# Substitutions in a nanobody designed against 4-carboxymuconolactone decarboxylase

The target is a bacterial 4-carboxymuconolactone decarboxylase.

Target sequence: MDRIEAGRQVLRELMGEAFLEARDATRNDFNAAVQDYADDVCFGTVWSRPGIDRKTRSILNIAMLTALGRPNQLRSHIEGAINNGCTKDELREILLHTAVYAGLPAAVDAFRVAEEILRKKEML

Starting nanobody, numbered sequentially along the chain: QVQLVESGGGVVQAGGSLRLSCAASGSLRNLIAEAWYRQAPGNVRRLVAAIDAADGSLNYEDSVRGRFTISRDNAENTVSLQMNSLKPEDTAIYYCNVIRRDEDTGIPKSSWGQGTQVTVSS

Backbone model:
């Protein structure tokens, strides 16, 4: 399995098949490079390293995406974290910790994103 | 919930043509894309052609570019795949796919048809 295919498999396990289907269906000559970069480098190389587990990587991304104000990517990575065993209580603690260092407004927004996903999954 | 029904599959000689049709019933709110996939025996399901809902742009698998045409009929709420210059390698089950954004979470969701068999004999 080459790195791009390995990266797509990691993405499938994190975000679900429909996420990949949406990316494939909307791929064009402009965005192809960033899709390939994500598959090759992000998921096929970094996420595929054994040094920390996928749950830990998702926690890091949740904190960073909250701080950066990236709600679309935040939704995807909260979904991925839950799929990889992150509990509602753990998600609360992650976002509270992030609030201390990224600020209350960013954290309140991230809580609303998390609530939407938790409700959809019948965890709230 | 969206229900998808494919039609137009069958058996055809190499070099021939078929037109697949996919009728959608139910709401198409928050549409991301409409697509055709195919799955040959022993292989994974692969994208054949797609329509990006944002601007109507078309995406084709390299092996079908110039031979297949995806199109949408808004009045009939259907998506079609015109397949010309068919080859034995095009033999597969063809699936209609609709991808929508979940209204509450923003996460993509797929709806699939049951599939229609296309067999291209040499």
């Amino acid at each position: 399995m080459d790195r791009i295919e390995a990266g797509r498999q990691v993405l499938r396990e994190l975000m679900g098949e429909a996420f990949l289907e949406a990316r494939d269906a909307t791929r064009n000559d402009f965005n192809a490079a960033v899709q390939d970069y994500a598959d090759d480098v992000c998921f096929g190389t970094v996420w595929s390293r054994p040094g920390i587990d996928r749950k830990t990587r998702s926690i890091l991304n949740i904190a960073m995406l909250t701080a950066l104000g990236r709600p679309n990517q935040l939704r995807s990575h909260i979904e991925g974290a839950i799929n990889n065993g992150c509990t509602k209580d753990e998600l609360r603690e992650i976002l509270l910790h992030t609030a201390v260092y990224a600020g209350l407004p960013a954290a309140v927004d991230a809580f609303r994103v998390a609530e939407e996903i938790l409700r959809k999954k019948e965890m709230l | 919930q969206v229900q998808l029904v494919e039609s137009g599959g069958g058996v055809v000689q190499a070099g021939g043509s078929l037109r697949l049709s996919c009728a959608a019933s139910g709401s198409l709110r928050n549409l991301i894309a409409e697509a055709w996939y195919r799955q040959a025996p022993g292989n994974v399901r692969r994208l054949v052609a797609a329509i990006d809902a944002a601007d109507g742009s078309l995406n084709y698998e390299d092996s079908v570019r110039g031979r297949f045409t995806i199109s949408r009929d808004n009045a009939e709420n259907t998506v079609s795949l015109q397949m010309n210059s068919l080859k034995p390698e095009d033999t597969a089950i063809y699936y209609c796919n609709v991808i929508r954004r979940d209204e509450d979470t923003g996460i993509p969701k797929s709806s699939w048809g049951q599939g229609t068999q296309v067999t291209v004999s040499s």

All structures here are computed, and every statement about binding is a prediction from the modelled interface, not a measurement.

## CDR2, CDR3 and the CDR1 contact

The first variant changes the nanobody's Asp52 to Glu in CDR2 and Ile107 to Tyr in CDR3. In the starting design, which serves as the baseline, Asp52 rests against the target's Thr26 and Ile107 against its Glu79. The variant is expected to be a weaker binder. It has no reliably modelled position on the target, so its contacts are unknown. Both side chains grow, and crowding at either site is possible.

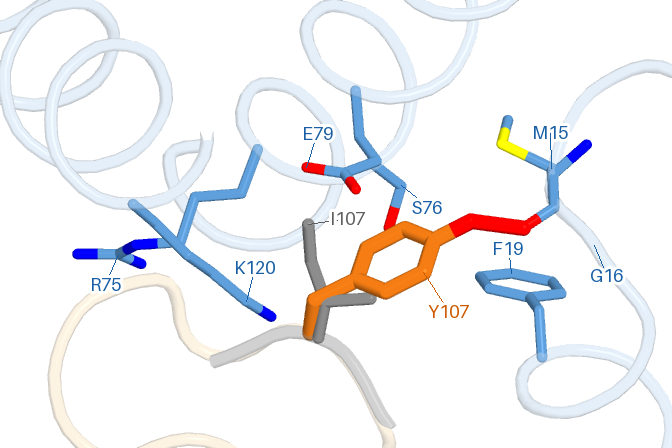
Ile107 to Tyr near target Met15, Ser76 and Glu79, with the old side chain gray, the new one orange and the target's residues blue. Only one of the repeated predictions is pictured each time, with dashes for its possible hydrogen bonds; only those that persist from model to model count as bonds in the text.

Next come Asp102 to Trp and Ser110 to His, both in CDR3. Asp102 forms a salt bridge with target Lys120, while Ser110 hydrogen-bonds to target Glu21. A much weaker binder is expected, and the baseline stays. The model leaves the complex uncertain, but tryptophan cannot supply a negative charge, and histidine may not fit where a small hydroxyl does.

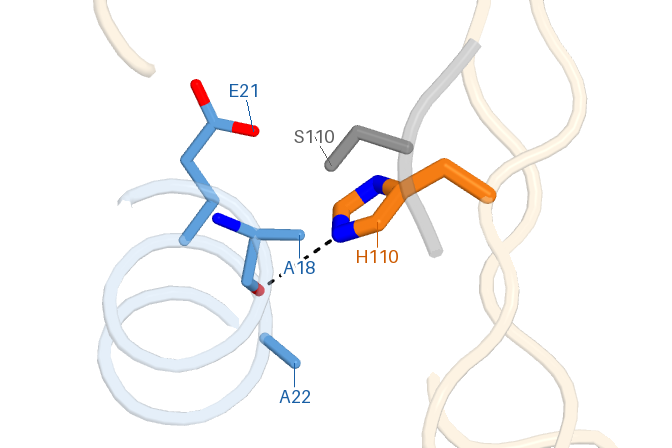
Ser110 to His beside target Ala18, Glu21 and Ala22.

Asp52 to His and Ser110 to Asn alter the residues that meet target Thr26 and Glu21, respectively. This pair is expected to make a much weaker binder, with no dependable placement. Asparagine can hydrogen-bond, but it reaches farther than serine, so polarity alone may be insufficient. The histidine could equally be responsible.

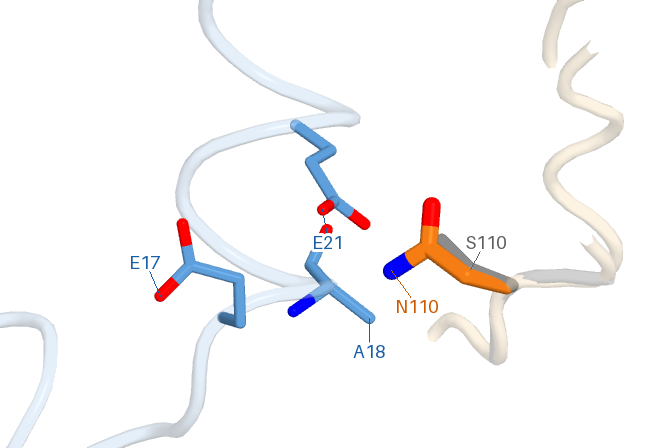
Ser110 to Asn, laid onto the baseline's pose, near target Glu17, Ala18 and Glu21.

The following variant combines Ile32 to Phe in CDR1 with Thr105 to Ser in CDR3. Ile32 touches target Ala22. Thr105 lies against target Ile117 and Lys120, and its backbone hydrogen-bonds to target Arg75. The result is expected to be a weaker binder, and its contacts cannot be read with confidence. Phenylalanine may be too bulky, or serine may lose packing that threonine's methyl group provides.

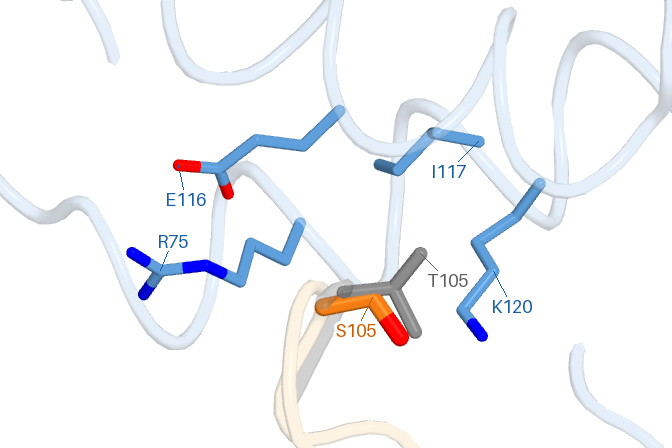
Thr105 to Ser among target Arg75, Glu116, Ile117 and Lys120.

Asp52 to Gly is then paired with Pro108 to Arg. Asp52 meets target Thr26, and Pro108, in CDR3, sits against Ala18, Phe19 and Ala22 on a target helix. The expectation is a much weaker binder. No trustworthy arrangement emerges, though a long, charged arginine seems a poor substitute for a compact ring on a nonpolar patch. Both substitutions may also loosen their loops.

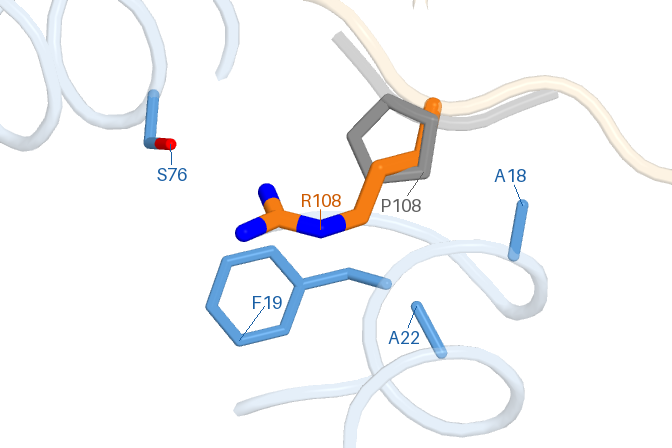
Pro108 to Arg beside target Ala18, Phe19, Ala22 and Ser76.

Within CDR3, Asp104 to Gly accompanies Ser110 to Val. Asp104 only grazes target Glu116, whereas Ser110 makes the hydrogen bond to target Glu21. This variant is expected to be a weaker binder, and its position is uncertain. Valine has no hydroxyl to continue that bond, a plausible cost that cannot be separated from the flexibility glycine adds.

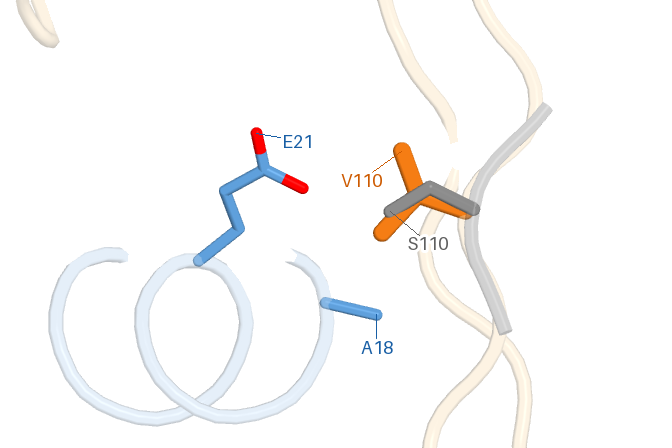
Ser110 to Val next to target Ala18 and Glu21.

Ala50 to Ile and Asp52 to Glu both fall in CDR2, where the original residues touch target Ala25 and Thr26, respectively. Together they are expected to give a much weaker binder, so the starting design remains the baseline. There is no reliable complex to inspect. Contact between two alanines implies a close approach, however, which may leave little room for a branched isoleucine.

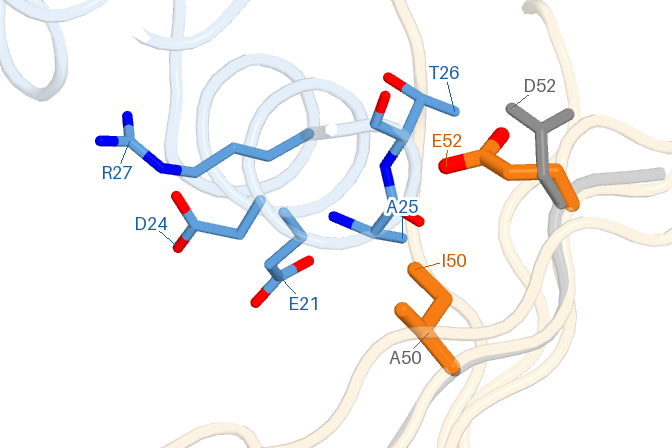
Ala50 to Ile and Asp52 to Glu, laid onto the baseline's pose, near target Asp24, Ala25 and Thr26.

## The middle of CDR3, near target Arg75 and Glu79

The next substitutions are Gly106 to Val and Ile107 to Met. Gly106 makes only glancing contact with target Arg75, and Ile107 leans on target Glu79. This variant is expected to be a stronger binder, and both substitutions enter the baseline.

Met107 keeps the contact with Glu79 and also reaches target Met15 and Ser76, while Val106 brushes target Asn72 and Arg75. Methionine's flexible, unbranched chain may follow this surface better than isoleucine, and valine may restrain the loop, but neither effect is isolated. There is also a cost nearby: the nanobody's Thr105 loses its backbone hydrogen bond to target Arg75 and its close contact with target Lys120.

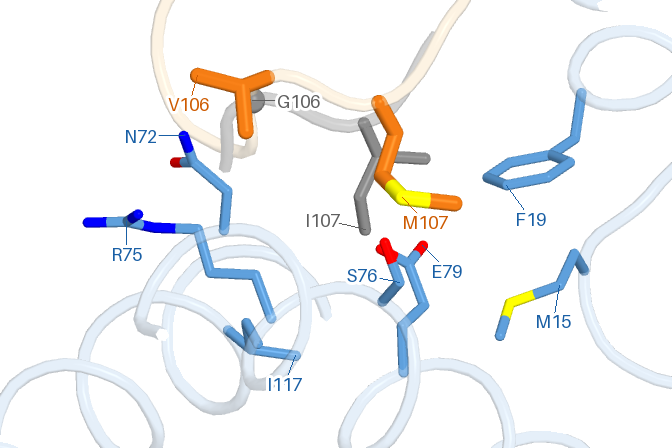
Gly106 to Val and Ile107 to Met among target Met15, Asn72, Arg75, Ser76 and Glu79.

From this baseline, Met107 to Trp and Pro108 to Phe introduce neighbouring aromatic rings. Met107 spans target Met15, Ser76 and Glu79, and Pro108 covers target Ala18, Phe19 and Ala22. A weaker binder is expected. Trp107 hydrogen-bonds to Glu79 and lies against both it and target Lys120, but gives up Met15 and Ser76. Phe108 keeps proline's partners. The lost packing, or the loss of proline's backbone constraint, may outweigh the new bond.

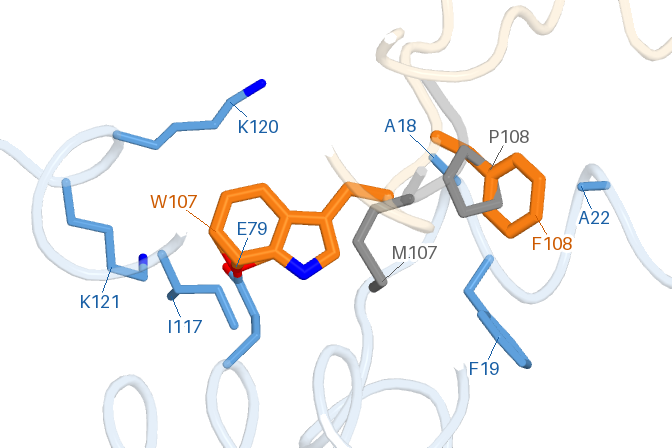
Met107 to Trp and Pro108 to Phe near target Ala18, Phe19, Ala22, Glu79 and Lys120.

Val106 to Arg and Lys109 to Arg replace lightly engaged CDR3 residues: Val106 skims target Asn72 and Arg75, and Lys109 skims target Ala18. The variant is expected to bind about as well as the baseline and is not carried forward. Arg106 settles against target Arg75, and the nanobody's Thr105 regains close contact with target Lys120, but Arg109 sits near that same lysine. Repulsion between positive charges may cancel the added packing.

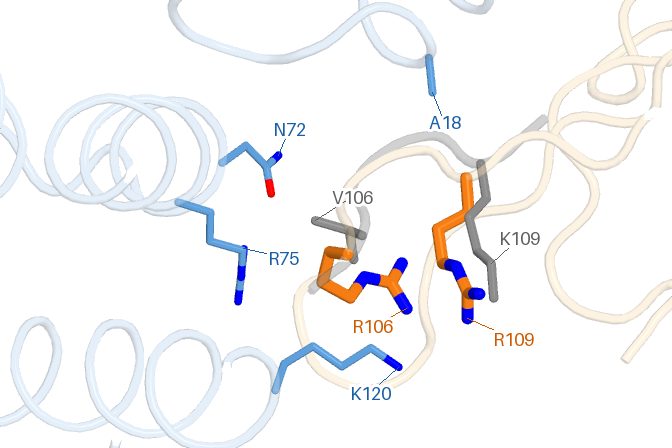
Val106 to Arg and Lys109 to Arg with target Ala18, Asn72, Arg75 and Lys120.

## CDR3 beside target Lys120 and Glu21

Asp104 to Tyr comes with Thr105 to Ile. In the current baseline, Asp104 rests on target Lys120, and Thr105 has only faint contact with target Arg75, Glu79 and Lys120. The pair is expected to produce a weaker binder. Both new side chains lie against Lys120, so the contacts offer no clear explanation.

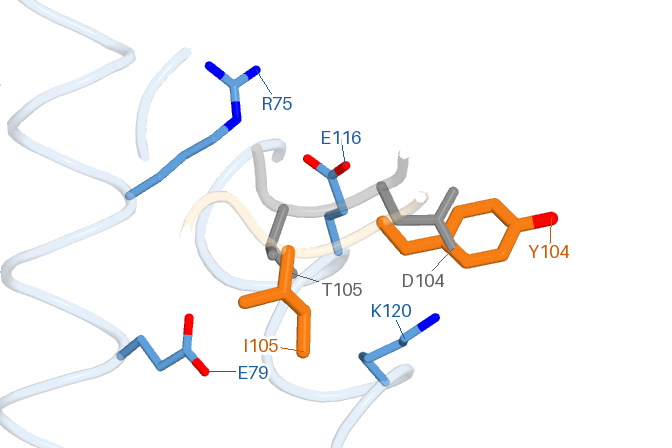
Asp104 to Tyr and Thr105 to Ile near target Arg75, Glu79, Glu116 and Lys120.

Another variant changes Thr105 to Asp and Ser110 to Gly. Thr105 sits loosely among target Arg75, Glu79 and Lys120, and Ser110 still bonds to target Glu21. It is expected to be a weaker binder. Asp105 gains a salt bridge to Lys120 but brings its negative charge close to Glu79. Gly110 loses the hydrogen bond and merely grazes target Ala18. The salt bridge probably fails to repay one or both of these costs.

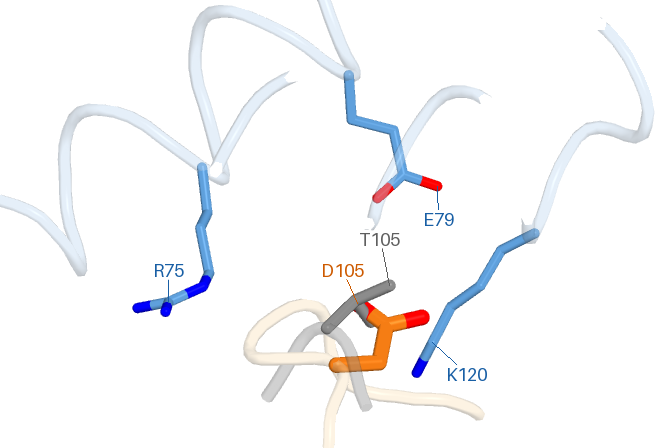
Thr105 to Asp among target Arg75, Glu79 and Lys120.

With Asp104 to Glu and Ser110 to Leu, the acid resting on target Lys120 gets longer, and the partner of target Glu21 becomes nonpolar. This variant is expected to be a much weaker binder and cannot be placed reliably. Leucine is a reasonable suspect, since it adds bulk and cannot replace the hydroxyl, although the glutamate may contribute.

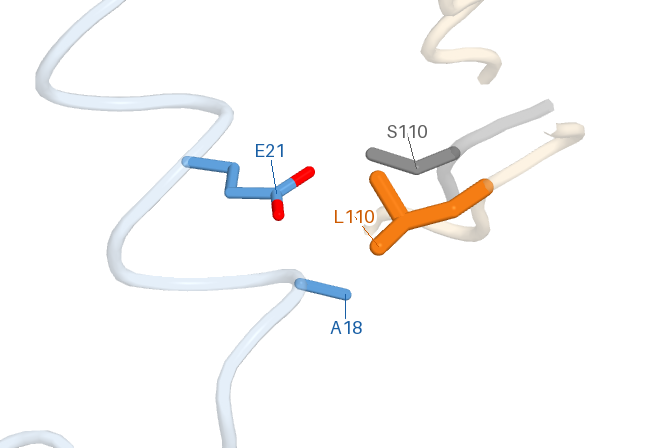
Ser110 to Leu beside target Ala18 and Glu21.

Asp104 to Val is next combined with Lys109 to Arg. Beforehand, Asp104 contacts target Lys120, and Lys109 just reaches target Ala18. A stronger binder is expected, and this variant becomes the baseline.

Val104 lies against target Glu116, Ile117 and Lys120, and its backbone hydrogen-bonds to target Arg75. Arg109 forms a salt bridge with target Glu79. The nanobody's unchanged Thr105 now hydrogen-bonds to Glu79 and, through its backbone, to target Ser76. Valine plausibly suits isoleucine and the hydrocarbon stems of the charged residues around it. Arg109 sat near Lys120 when it was paired with Arg106, so its value seems to depend on the rest of the loop, and the credit belongs to the pair.

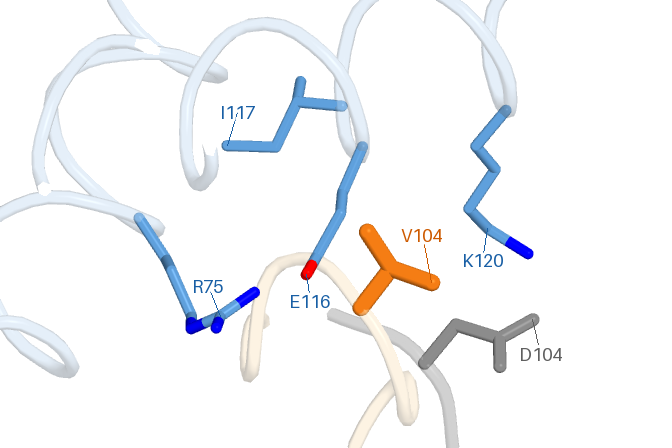
Asp104 to Val among target Arg75, Glu116, Ile117 and Lys120.

## CDR2 and the length of CDR3

Ala50 to Thr in CDR2 and Asp102 to Asn in CDR3 follow. Ala50 touches target Ala25, while Asp102 lies against target Lys120 and forms a salt bridge with it. The variant is expected to be a much weaker binder, with no credible placement. Asparagine keeps roughly the shape of aspartate without its charge, so the salt bridge may matter. Threonine, like isoleucine earlier, could also crowd position 50.

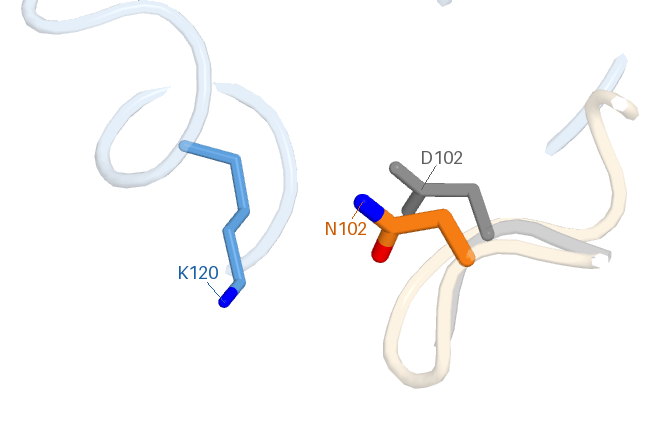
Asp102 to Asn next to target Lys120.

Toward opposite ends of CDR3, Ile99 to Val is joined by Ser110 to His. Ile99 rests against target Glu21 and Ala22, and Ser110 bonds to the same glutamate. A much weaker binder is expected here. The new contacts are uncertain, but shortening one side chain and enlarging the other could disturb both interactions with Glu21.

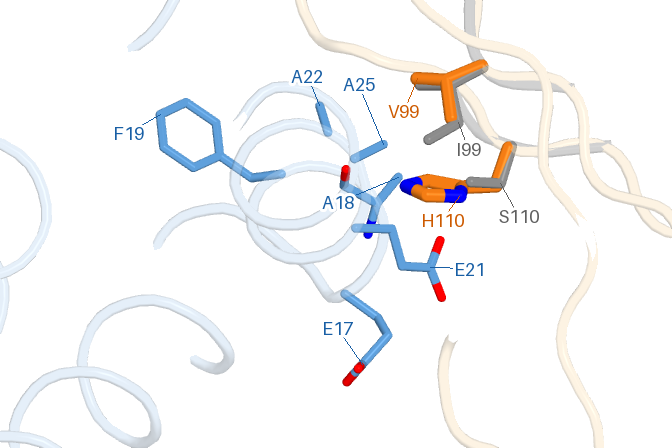
Ile99 to Val and Ser110 to His, laid onto the baseline's pose, near target Ala18, Glu21 and Ala22.

Arg100 to Lys and Val106 to Tyr also lie in CDR3. Arg100 has no consistent contact with the target, while Val106 in this baseline sits firmly against target Asn72 and Arg75. This variant is expected to be a much stronger binder, and both substitutions are kept.

Lys100 likewise finds no lasting partner, and Tyr106 meets the same residues as valine, so the partners alone do not explain so large a change. An aromatic ring offers a broad face to the flat end groups of arginine and asparagine, which may improve the fit. An indirect effect of Lys100 on the loop remains possible.

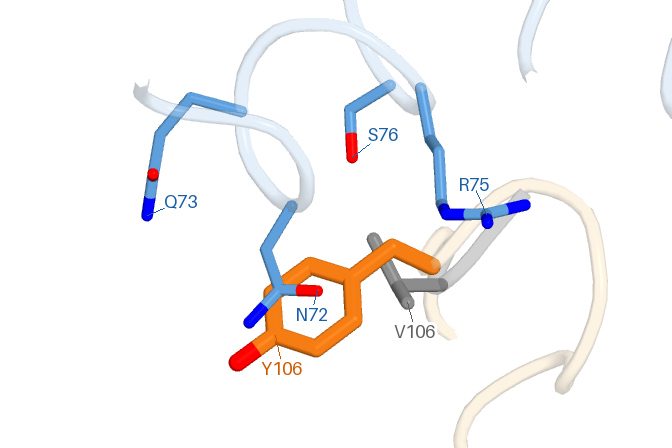
Val106 to Tyr beside target Asn72, Gln73, Arg75 and Ser76.

## The whole interface

That variant is the best design overall and is expected to be a much stronger binder than the starting nanobody. Its interface is modelled with confidence. All its differences from the start lie in CDR3: Arg100 to Lys, Asp104 to Val, Gly106 to Tyr (by way of Val), Ile107 to Met and Lys109 to Arg.

Final sequence: QVQLVESGGGVVQAGGSLRLSCAASGSLRNLIAEAWYRQAPGNVRRLVAAIDAADGSLNYEDSVRGRFTISRDNAENTVSLQMNSLKPEDTAIYYCNVIKRDEVTYMPRSSWGQGTQVTVSS

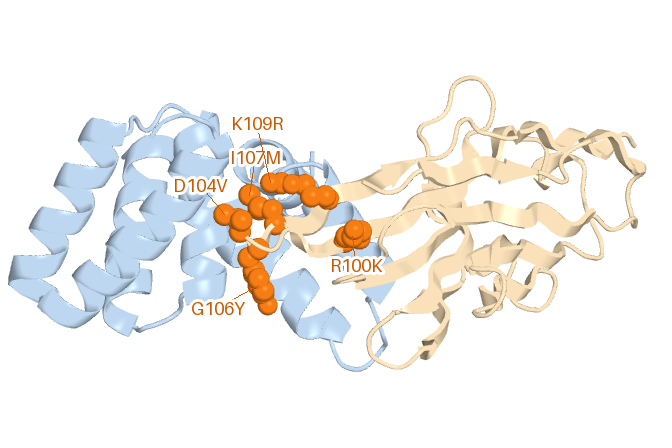
The final complex, with the target pale blue, the nanobody pale orange and the side chains that differ from the start as orange spheres.

The predictions favor a CDR3 that combines fitted packing with well-placed charges. They point to a compact nonpolar residue at 104 against target Ile117, an aromatic ring at 106 against target Asn72 and Arg75, and a flexible nonpolar chain at 107 reaching target Met15 and Ser76. Proline at 108 covers the patch around target Phe19. The favored polar partners are an acid at 102 for target Lys120, threonine at 105 for target Ser76 and Glu79, arginine at 109 for that same glutamate, and serine at 110 for target Glu21.

The original contacts along target residues 21 to 26 persist through the nanobody's Ile32, Ala50, Asp52 and Ile99. Its Leu47, Asn59 and Trp112 also meet this stretch, but no variant tests them.

The predictions disfavor every variant that enlarges the nanobody's Ala50, removes the charge of Asp102, or replaces Asp52, Thr105, Pro108 or Ser110, as well as those with an aromatic ring at 107. They also suggest checking each new charge for like-charged neighbours. Because the substitutions all come in pairs, these preferences are inferences, best supported at positions 52 and 110, where chemically varied replacements all accompany weaker predicted binding.